# Interface edits in a nanobody designed against a Pseudomonas HNH endonuclease family protein

Target sequence: MEHIAPSTEPAARPHGYGTYDETFKGEYLNCLGNYLLLSKPHNCAVGNIPFSEKLATYKHTFQQREIATFVSAGGLWDRDAIQVRHDKIVAALMAEL

Starting nanobody sequence: QVQLVESGGGLVQAGGSLRLSCAASGFTDPIVNMAWYRQAPGKEREWVAAINTKYDIIRYADSVKGRFTISRDNAKNTVYLQMNSLKPEDTAVYYCNVNVLLDDPTLEQYWGQGTQVTVSA

The two are predicted to dock like this:
Amino acid sequence: MEHIAPSTEPAARPHGYGTYDETFKGEYLNCLGNYLLLSKPHNCAVGNIPFSEKLATYKHTFQQREIATFVSAGGLWDRDAIQVRHDKIVAALMAEL
Amino acid sequence: QVQLVESGGGLVQAGGSLRLSCAASGFTDPIVNMAWYRQAPGKEREWVAAINTKYDIIRYADSVKGRFTISRDNAKNTVYLQMNSLKPEDTAVYYCNVNVLLDDPTLEQYWGQGTQVTVSA
Repeated sequence: MEHIAPSTEPAARPHGYGTYDETFKGEYLNCLGNYLLLSKPHNCAVGNIPFSEKLATYKHTFQQREIATFVSAGGLWDRDAIQVRHDKIVAALMAEL
Repeated sequence: QVQLVESGGGLVQAGGSLRLSCAASGFTDPIVNMAWYRQAPGKEREWVAAINTKYDIIRYADSVKGRFTISRDNAKNTVYLQMNSLKPEDTAVYYCNVNVLLDDPTLEQYWGQGTQVTVSA
């Protein structure tokens, strides 16, 4: 399980994620919209890097290739992108009932 | 050759309306996000509104909610910004922005030249 926006804000600027304020850290980093299932070696290799570099690794599964379609304005993986993906995942889970 | 061409700017009195258009042409890779930004003199460029082209999800900056409406042509090549109840603080150059997804999954941004909106008191 990977955090798309990493739990620790990357040092690089711009890093391509949103503002790491209390709302972002408390409500967005640890929700379904920010989680991606990766292989164990992939998880260890990707880590705390800018979004553009992380996106370049998202090539294999449908879920990985879909990440770019959820970006917000400016191509960011911010709280708006996370919310859009979260809502889509929840809607898909609810349709399974 | 890719192009973004904004139009619809001008001079208007406070309380008036304008409709901006941005026509996108020549793109061979998918556009995933279309947006409007604005920049007032001496200020940083700020985001105004955006539409996600896959799911048609719309977001607005708080300063324009309820006054501005973003929409997209059914042909998906043109985005609009309907600006109502205009205020002097809306005076800015308005820029069209698109995010394009390339095959080696990278995002590339394109910007229009901008169109001036001036709102007189």

The target is an HNH endonuclease family protein, or possibly one domain of it, from an unclassified Pseudomonas. Its site comprises a loop (V71 to G75), the preceding helix (E66, A68, T69, F70) and flanking patches at L55 to K59 and D80 to K88. Initially, the nanobody's CDR1 touches target T69, CDR2 reaches target E66, T69, F70, V84 and K88, and CDR3 spans from target L55 to the loop, which framework residues also contact.

Numbering is sequential along each chain rather than by an antibody scheme, and residues belong to the nanobody unless assigned to the target. All structures and effects on binding are computed, not measured.

Trial 1. Y55→P in CDR2 with L101→Q in CDR3 is predicted to be severely damaging. In the parent, Y55 hydrogen-bonds to target E66 and rests against target F70 and K88, while L101 contacts target A68. The variant cannot be placed reliably. Proline removes the aromatic ring and constrains the backbone, and glutamine makes a nonpolar contact polar, so either could be responsible.

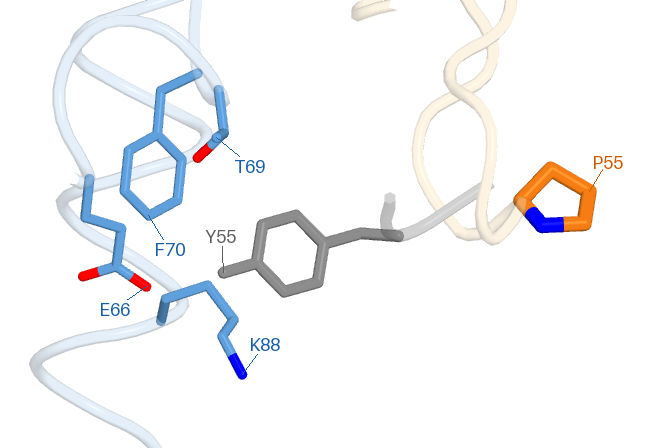
Y55→P laid onto the parent's pose, with the old side chain gray, the new one orange and target E66, T69, F70 and K88 blue. Dashes in these pictures mark polar contacts in a single prediction; some don't hold up in repeat predictions, and the text doesn't count them.

Trial 2. K54→I and I57→Y, both in CDR2, are predicted to strengthen binding. I54 gives up lysine's salt bridge to target E66 but stays against target T69, and Y57 keeps the contact with target V84. N33 gains a hydrogen bond to the target S72 backbone and Y55 to target T69, while W47 leaves target A73. A better fit around target T69 may outweigh the lost charge pair. Both edits are carried forward.

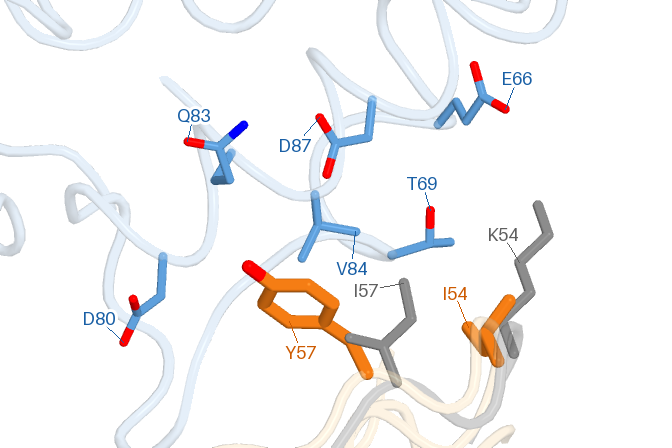
K54→I and I57→Y near target E66, T69, Q83 and V84.

Trial 3. N33→L in CDR1 with Y57→K in CDR2 is predicted to be tolerated, without gain. L33 replaces hydrogen bonds to the target V71 and S72 backbone with packing against target S72. K57 still meets target V84, probably through its aliphatic stem. New contacts with target A73 may offset Q109's departure from target G74. The parent stays.

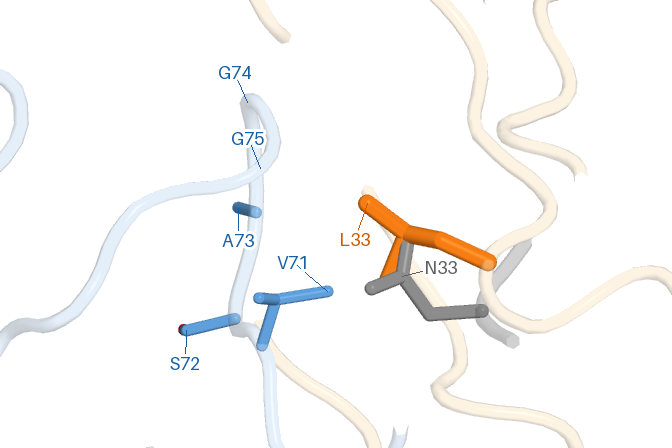
N33→L beside the target loop from V71 to G75.

Trial 4. N33→Q in CDR1 with N52→T in CDR2 is predicted to weaken binding greatly. Both parent asparagines hydrogen-bond to the target backbone, N33 at target V71 and S72 and N52 at target T69. No dependable complex emerges for the variant. Such bonds require precise reach, which a longer or branched side chain may upset.

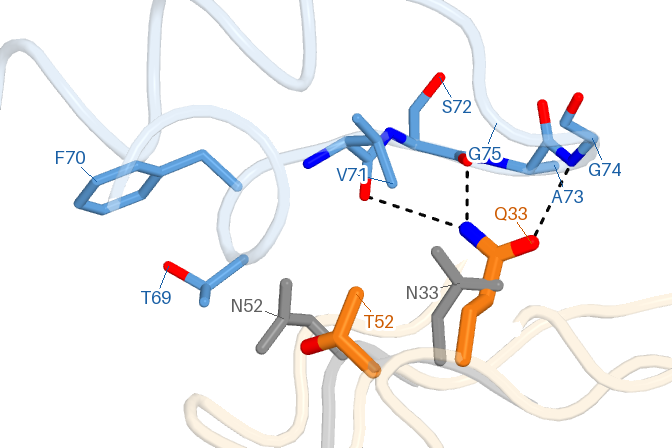
N33→Q and N52→T facing target T69 to G75.

Trial 5. V32→I in CDR1 and P105→G in CDR3 leave predicted binding about unchanged. Isoleucine covers target T69 as valine does, while glycine loses proline's contact with target K59 and only grazes target L55. The proline contact therefore seems dispensable here. Neither edit is kept.

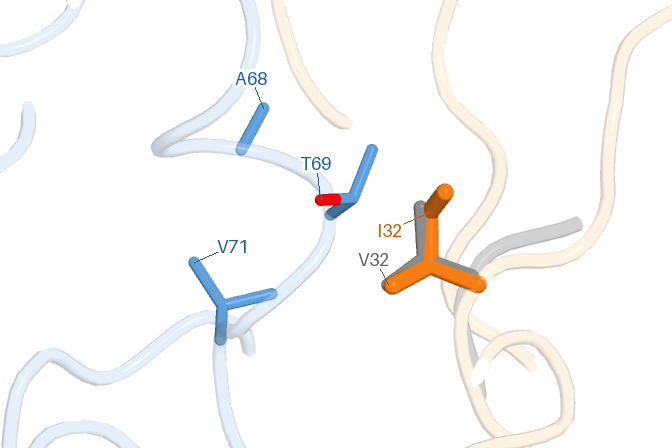
V32→I next to target A68, T69 and V71.

Trial 6. The CDR3 edits D104→Y and P105→Y are predicted to be neutral. D104 has no stable partner in the parent, whereas Y104 reaches target R65. Y105 retains target K59 and adds target L55 and A56. Covering more of this flank apparently earns little, and the parent is retained.

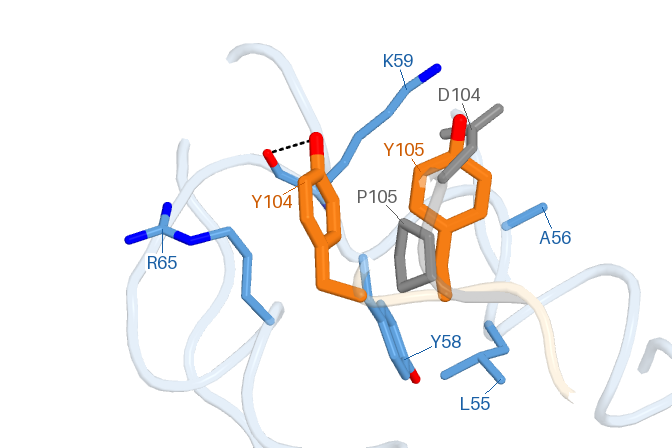
D104→Y and P105→Y with target L55, A56, K59 and R65.

Trial 7. A35→I in CDR1 with N52→Q in CDR2 is predicted to be damaging. I35 presses on target A73, which alanine only brushes, and Q52 still bonds to target T69, though no longer to its backbone. The nanobody shifts: N33 exchanges its bonds to target V71 and S72 for target T69, and Y55 loses its bond to that threonine. The added bulk plausibly displaces the parent's arrangement.

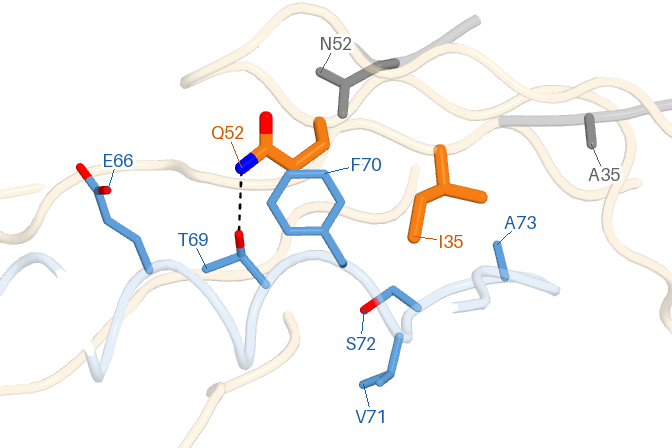
A35→I and N52→Q near target T69, V71, S72 and A73.

Trial 8. Y57→L in CDR2 with V100→T in CDR3 is predicted to weaken binding sharply. In the parent, Y57 lies against target V84 and V100 has no persistent target contact. The variant's placement is uncertain, and the contacts do not explain the loss. Since position 57 also accommodates isoleucine and lysine, an effect of T100 on CDR3 shape is possible but unproven.

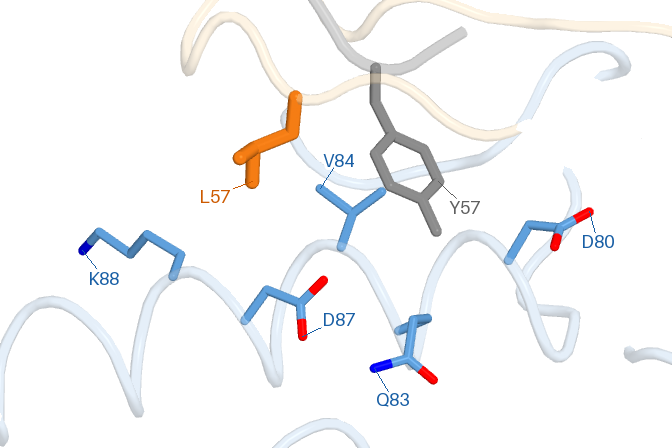
Y57→L opposite target D80, Q83, V84 and K88.

Trial 9. N99→S and L107→I in CDR3 are predicted to be advantageous. N99 only skims the target loop, whereas the shorter serine hydrogen-bonds to the target G75 backbone. I107 preserves leucine's contacts with target L55, A68 and V71. N52 gains a backbone bond at target V71 as N33 loses its bond at target S72. Firmer loop anchoring is a plausible cause, though neither edit is isolated. Both enter the parent.

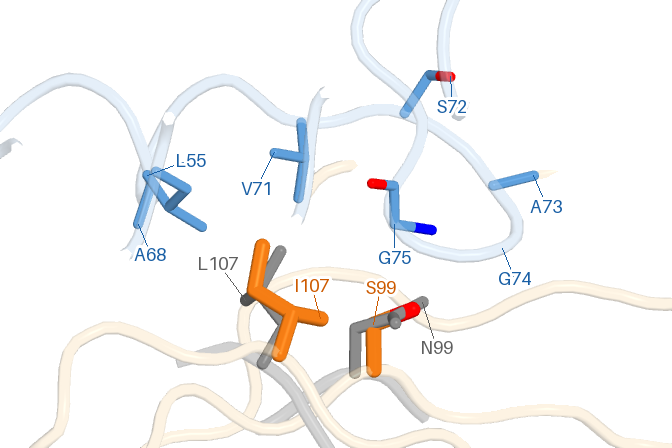
N99→S and L107→I with target L55, A68 and V71 to G75.

Trial 10. R59→S in CDR2 with L101→F in CDR3 makes little predicted difference. Arginine forms a salt bridge with target D80 but also sits near the positive target R79. Serine hydrogen-bonds to target D80 instead, so lost attraction and relieved repulsion may cancel. F101 contacts target A68 as leucine does. The parent stands.

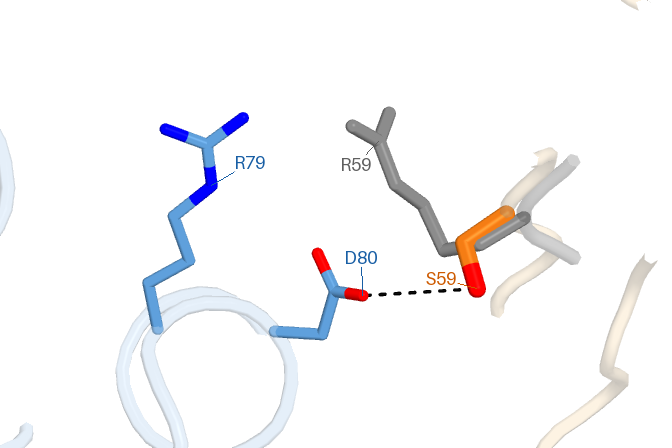
R59→S beside target R79 and D80.

Trial 11. N33→S in CDR1 and Q109→N in CDR3 are predicted to be tolerated, with no net benefit. S33 loses the bond to the target V71 backbone and makes only glancing contact with the loop. N109 preserves the bond to the target G74 backbone, and a new contact between V32 and target V71 may compensate. Neither edit is adopted.

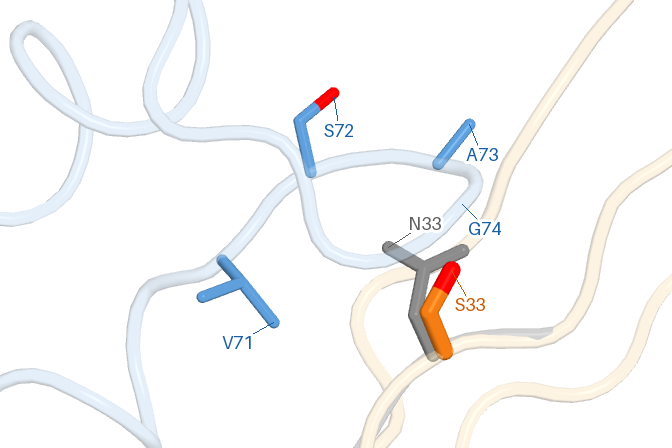
N33→S alongside target V71 to G74.

Trial 12. Y55→F in CDR2 with S99→D in CDR3 is predicted to bind about as well as the parent. F55 loses the hydrogen bond to target T69 but keeps the ring against target T69, F70, V84 and K88. D99 bonds to the backbone of target G74 as well as G75. A loss and a gain may balance, and the parent is unchanged.

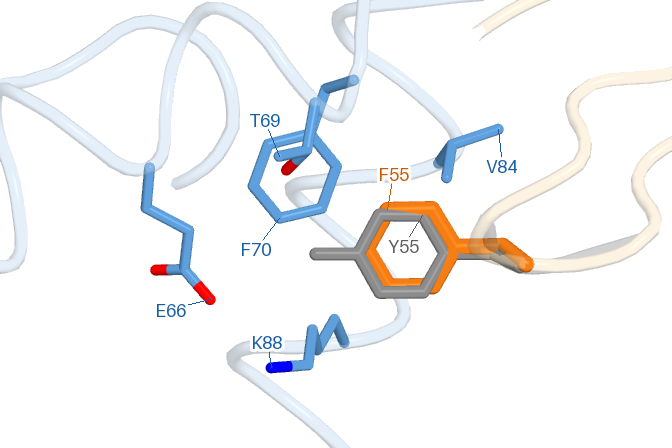
Y55→F among target T69, F70, V84 and K88.

Trial 13. The CDR2 edits N52→D and Y55→L are predicted to be highly damaging. In the parent, N52 bonds to the target T69 and V71 backbone, and Y55 spans target T69, F70, V84 and K88. The variant has no trustworthy binding geometry. Aspartate cannot donate hydrogen bonds as asparagine does, and leucine lacks tyrosine's flat ring and hydroxyl, so both could contribute.

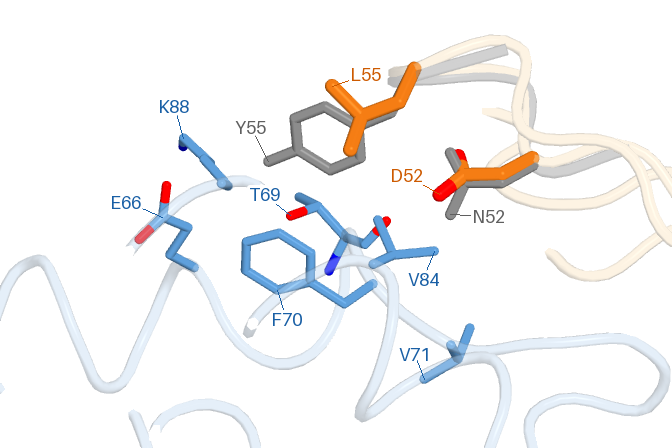
N52→D and Y55→L laid onto the parent's pose, with target T69, F70, V71 and K88.

Trial 14. Y57→I in CDR2 with S99→D in CDR3 is predicted to strengthen binding. The restored isoleucine releases target Q83 but keeps target V84. D99 extends serine's bonding from the target G75 backbone to target G74, and N33 regains its bond to target S72. A carboxylate should suit the exposed backbone NH groups of these glycines. D99 brings no net gain alongside F55, however, so the accompanying edit appears to matter. Both edits are carried forward.

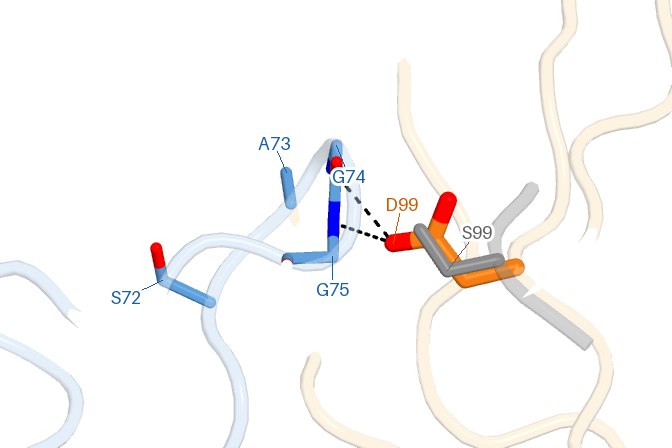
S99→D at target S72, A73, G74 and G75.

Trial 15. N33→V in CDR1 with I54→L in CDR2 is predicted to weaken binding substantially. V33 touches target V71 and A73 but cannot make asparagine's hydrogen bonds. L54 stays on target T69, while V32 loses that contact. Lost bonds alone are an unlikely explanation, since leucine and serine are tolerated at 33 in earlier parents. Valine's branching near the backbone, or the altered shape at 54, may fit poorly.

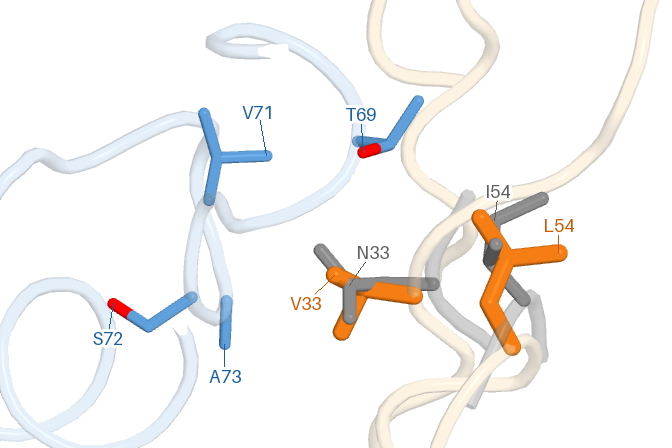
N33→V and I54→L with target T69, V71, S72 and A73.

Trial 16. R59→N in CDR2 with D99→T in CDR3 is predicted to be damaging. N59 touches target D80 without the salt bridge, and T99 forfeits the backbone bonds to target G74 and G75, although framework Y37 now bonds to target G74. Because the salt bridge appears expendable in trial 10, position 99 is the likelier cause, but it is not tested alone.

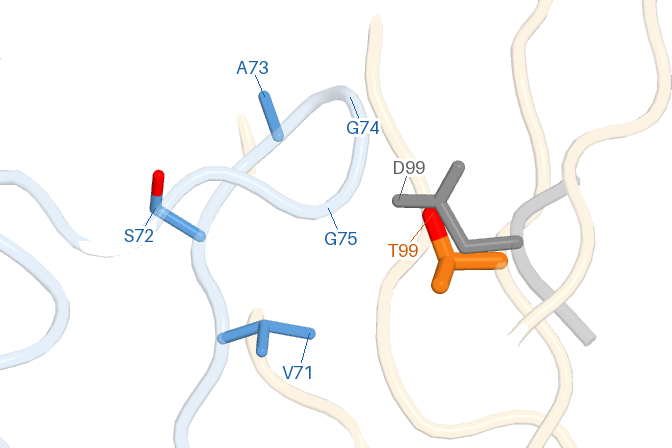
D99→T against target V71 to G75.

The best design comes from trial 14 and is predicted to bind far more strongly than the start, with a confidently modelled interface. Its net edits are K54→I, N99→D and L107→I.

Final nanobody sequence: QVQLVESGGGLVQAGGSLRLSCAASGFTDPIVNMAWYRQAPGKEREWVAAINTIYDIIRYADSVKGRFTISRDNAKNTVYLQMNSLKPEDTAVYYCNVDVLLDDPTIEQYWGQGTQVTVSA

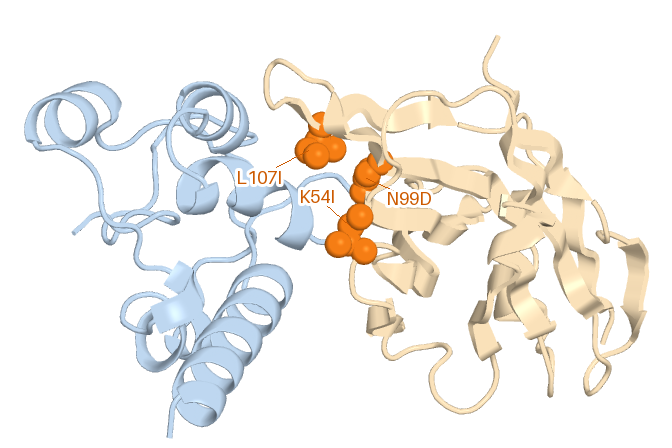
The final complex, with the target pale blue, the nanobody pale orange and side chains that differ from the start as orange spheres.

The predictions favor a binder that hydrogen-bonds to the target backbone from T69 to G75 through short polar side chains: asparagine at 33 and 52, and aspartate at 99, where serine also serves. Around these they favor an aromatic ring at 55 against target T69, F70 and K88, and isoleucine at 54, 57 and 107 against target T69, V84 and V71, respectively. Positions 32, 59, 104, 105 and 109 allow some variation, and 101 accepts leucine or phenylalanine, but extra aromatic bulk in CDR3 brings no predicted gain.

The predictions disfavor replacing N52, removing the ring at 55, and placing valine or glutamine at 33 or threonine at 99. I35, L54, L57, N59, T100 and Q101 also occur only in variants predicted to bind more weakly. Because every edit is paired, these cautions apply most firmly to the combinations tried.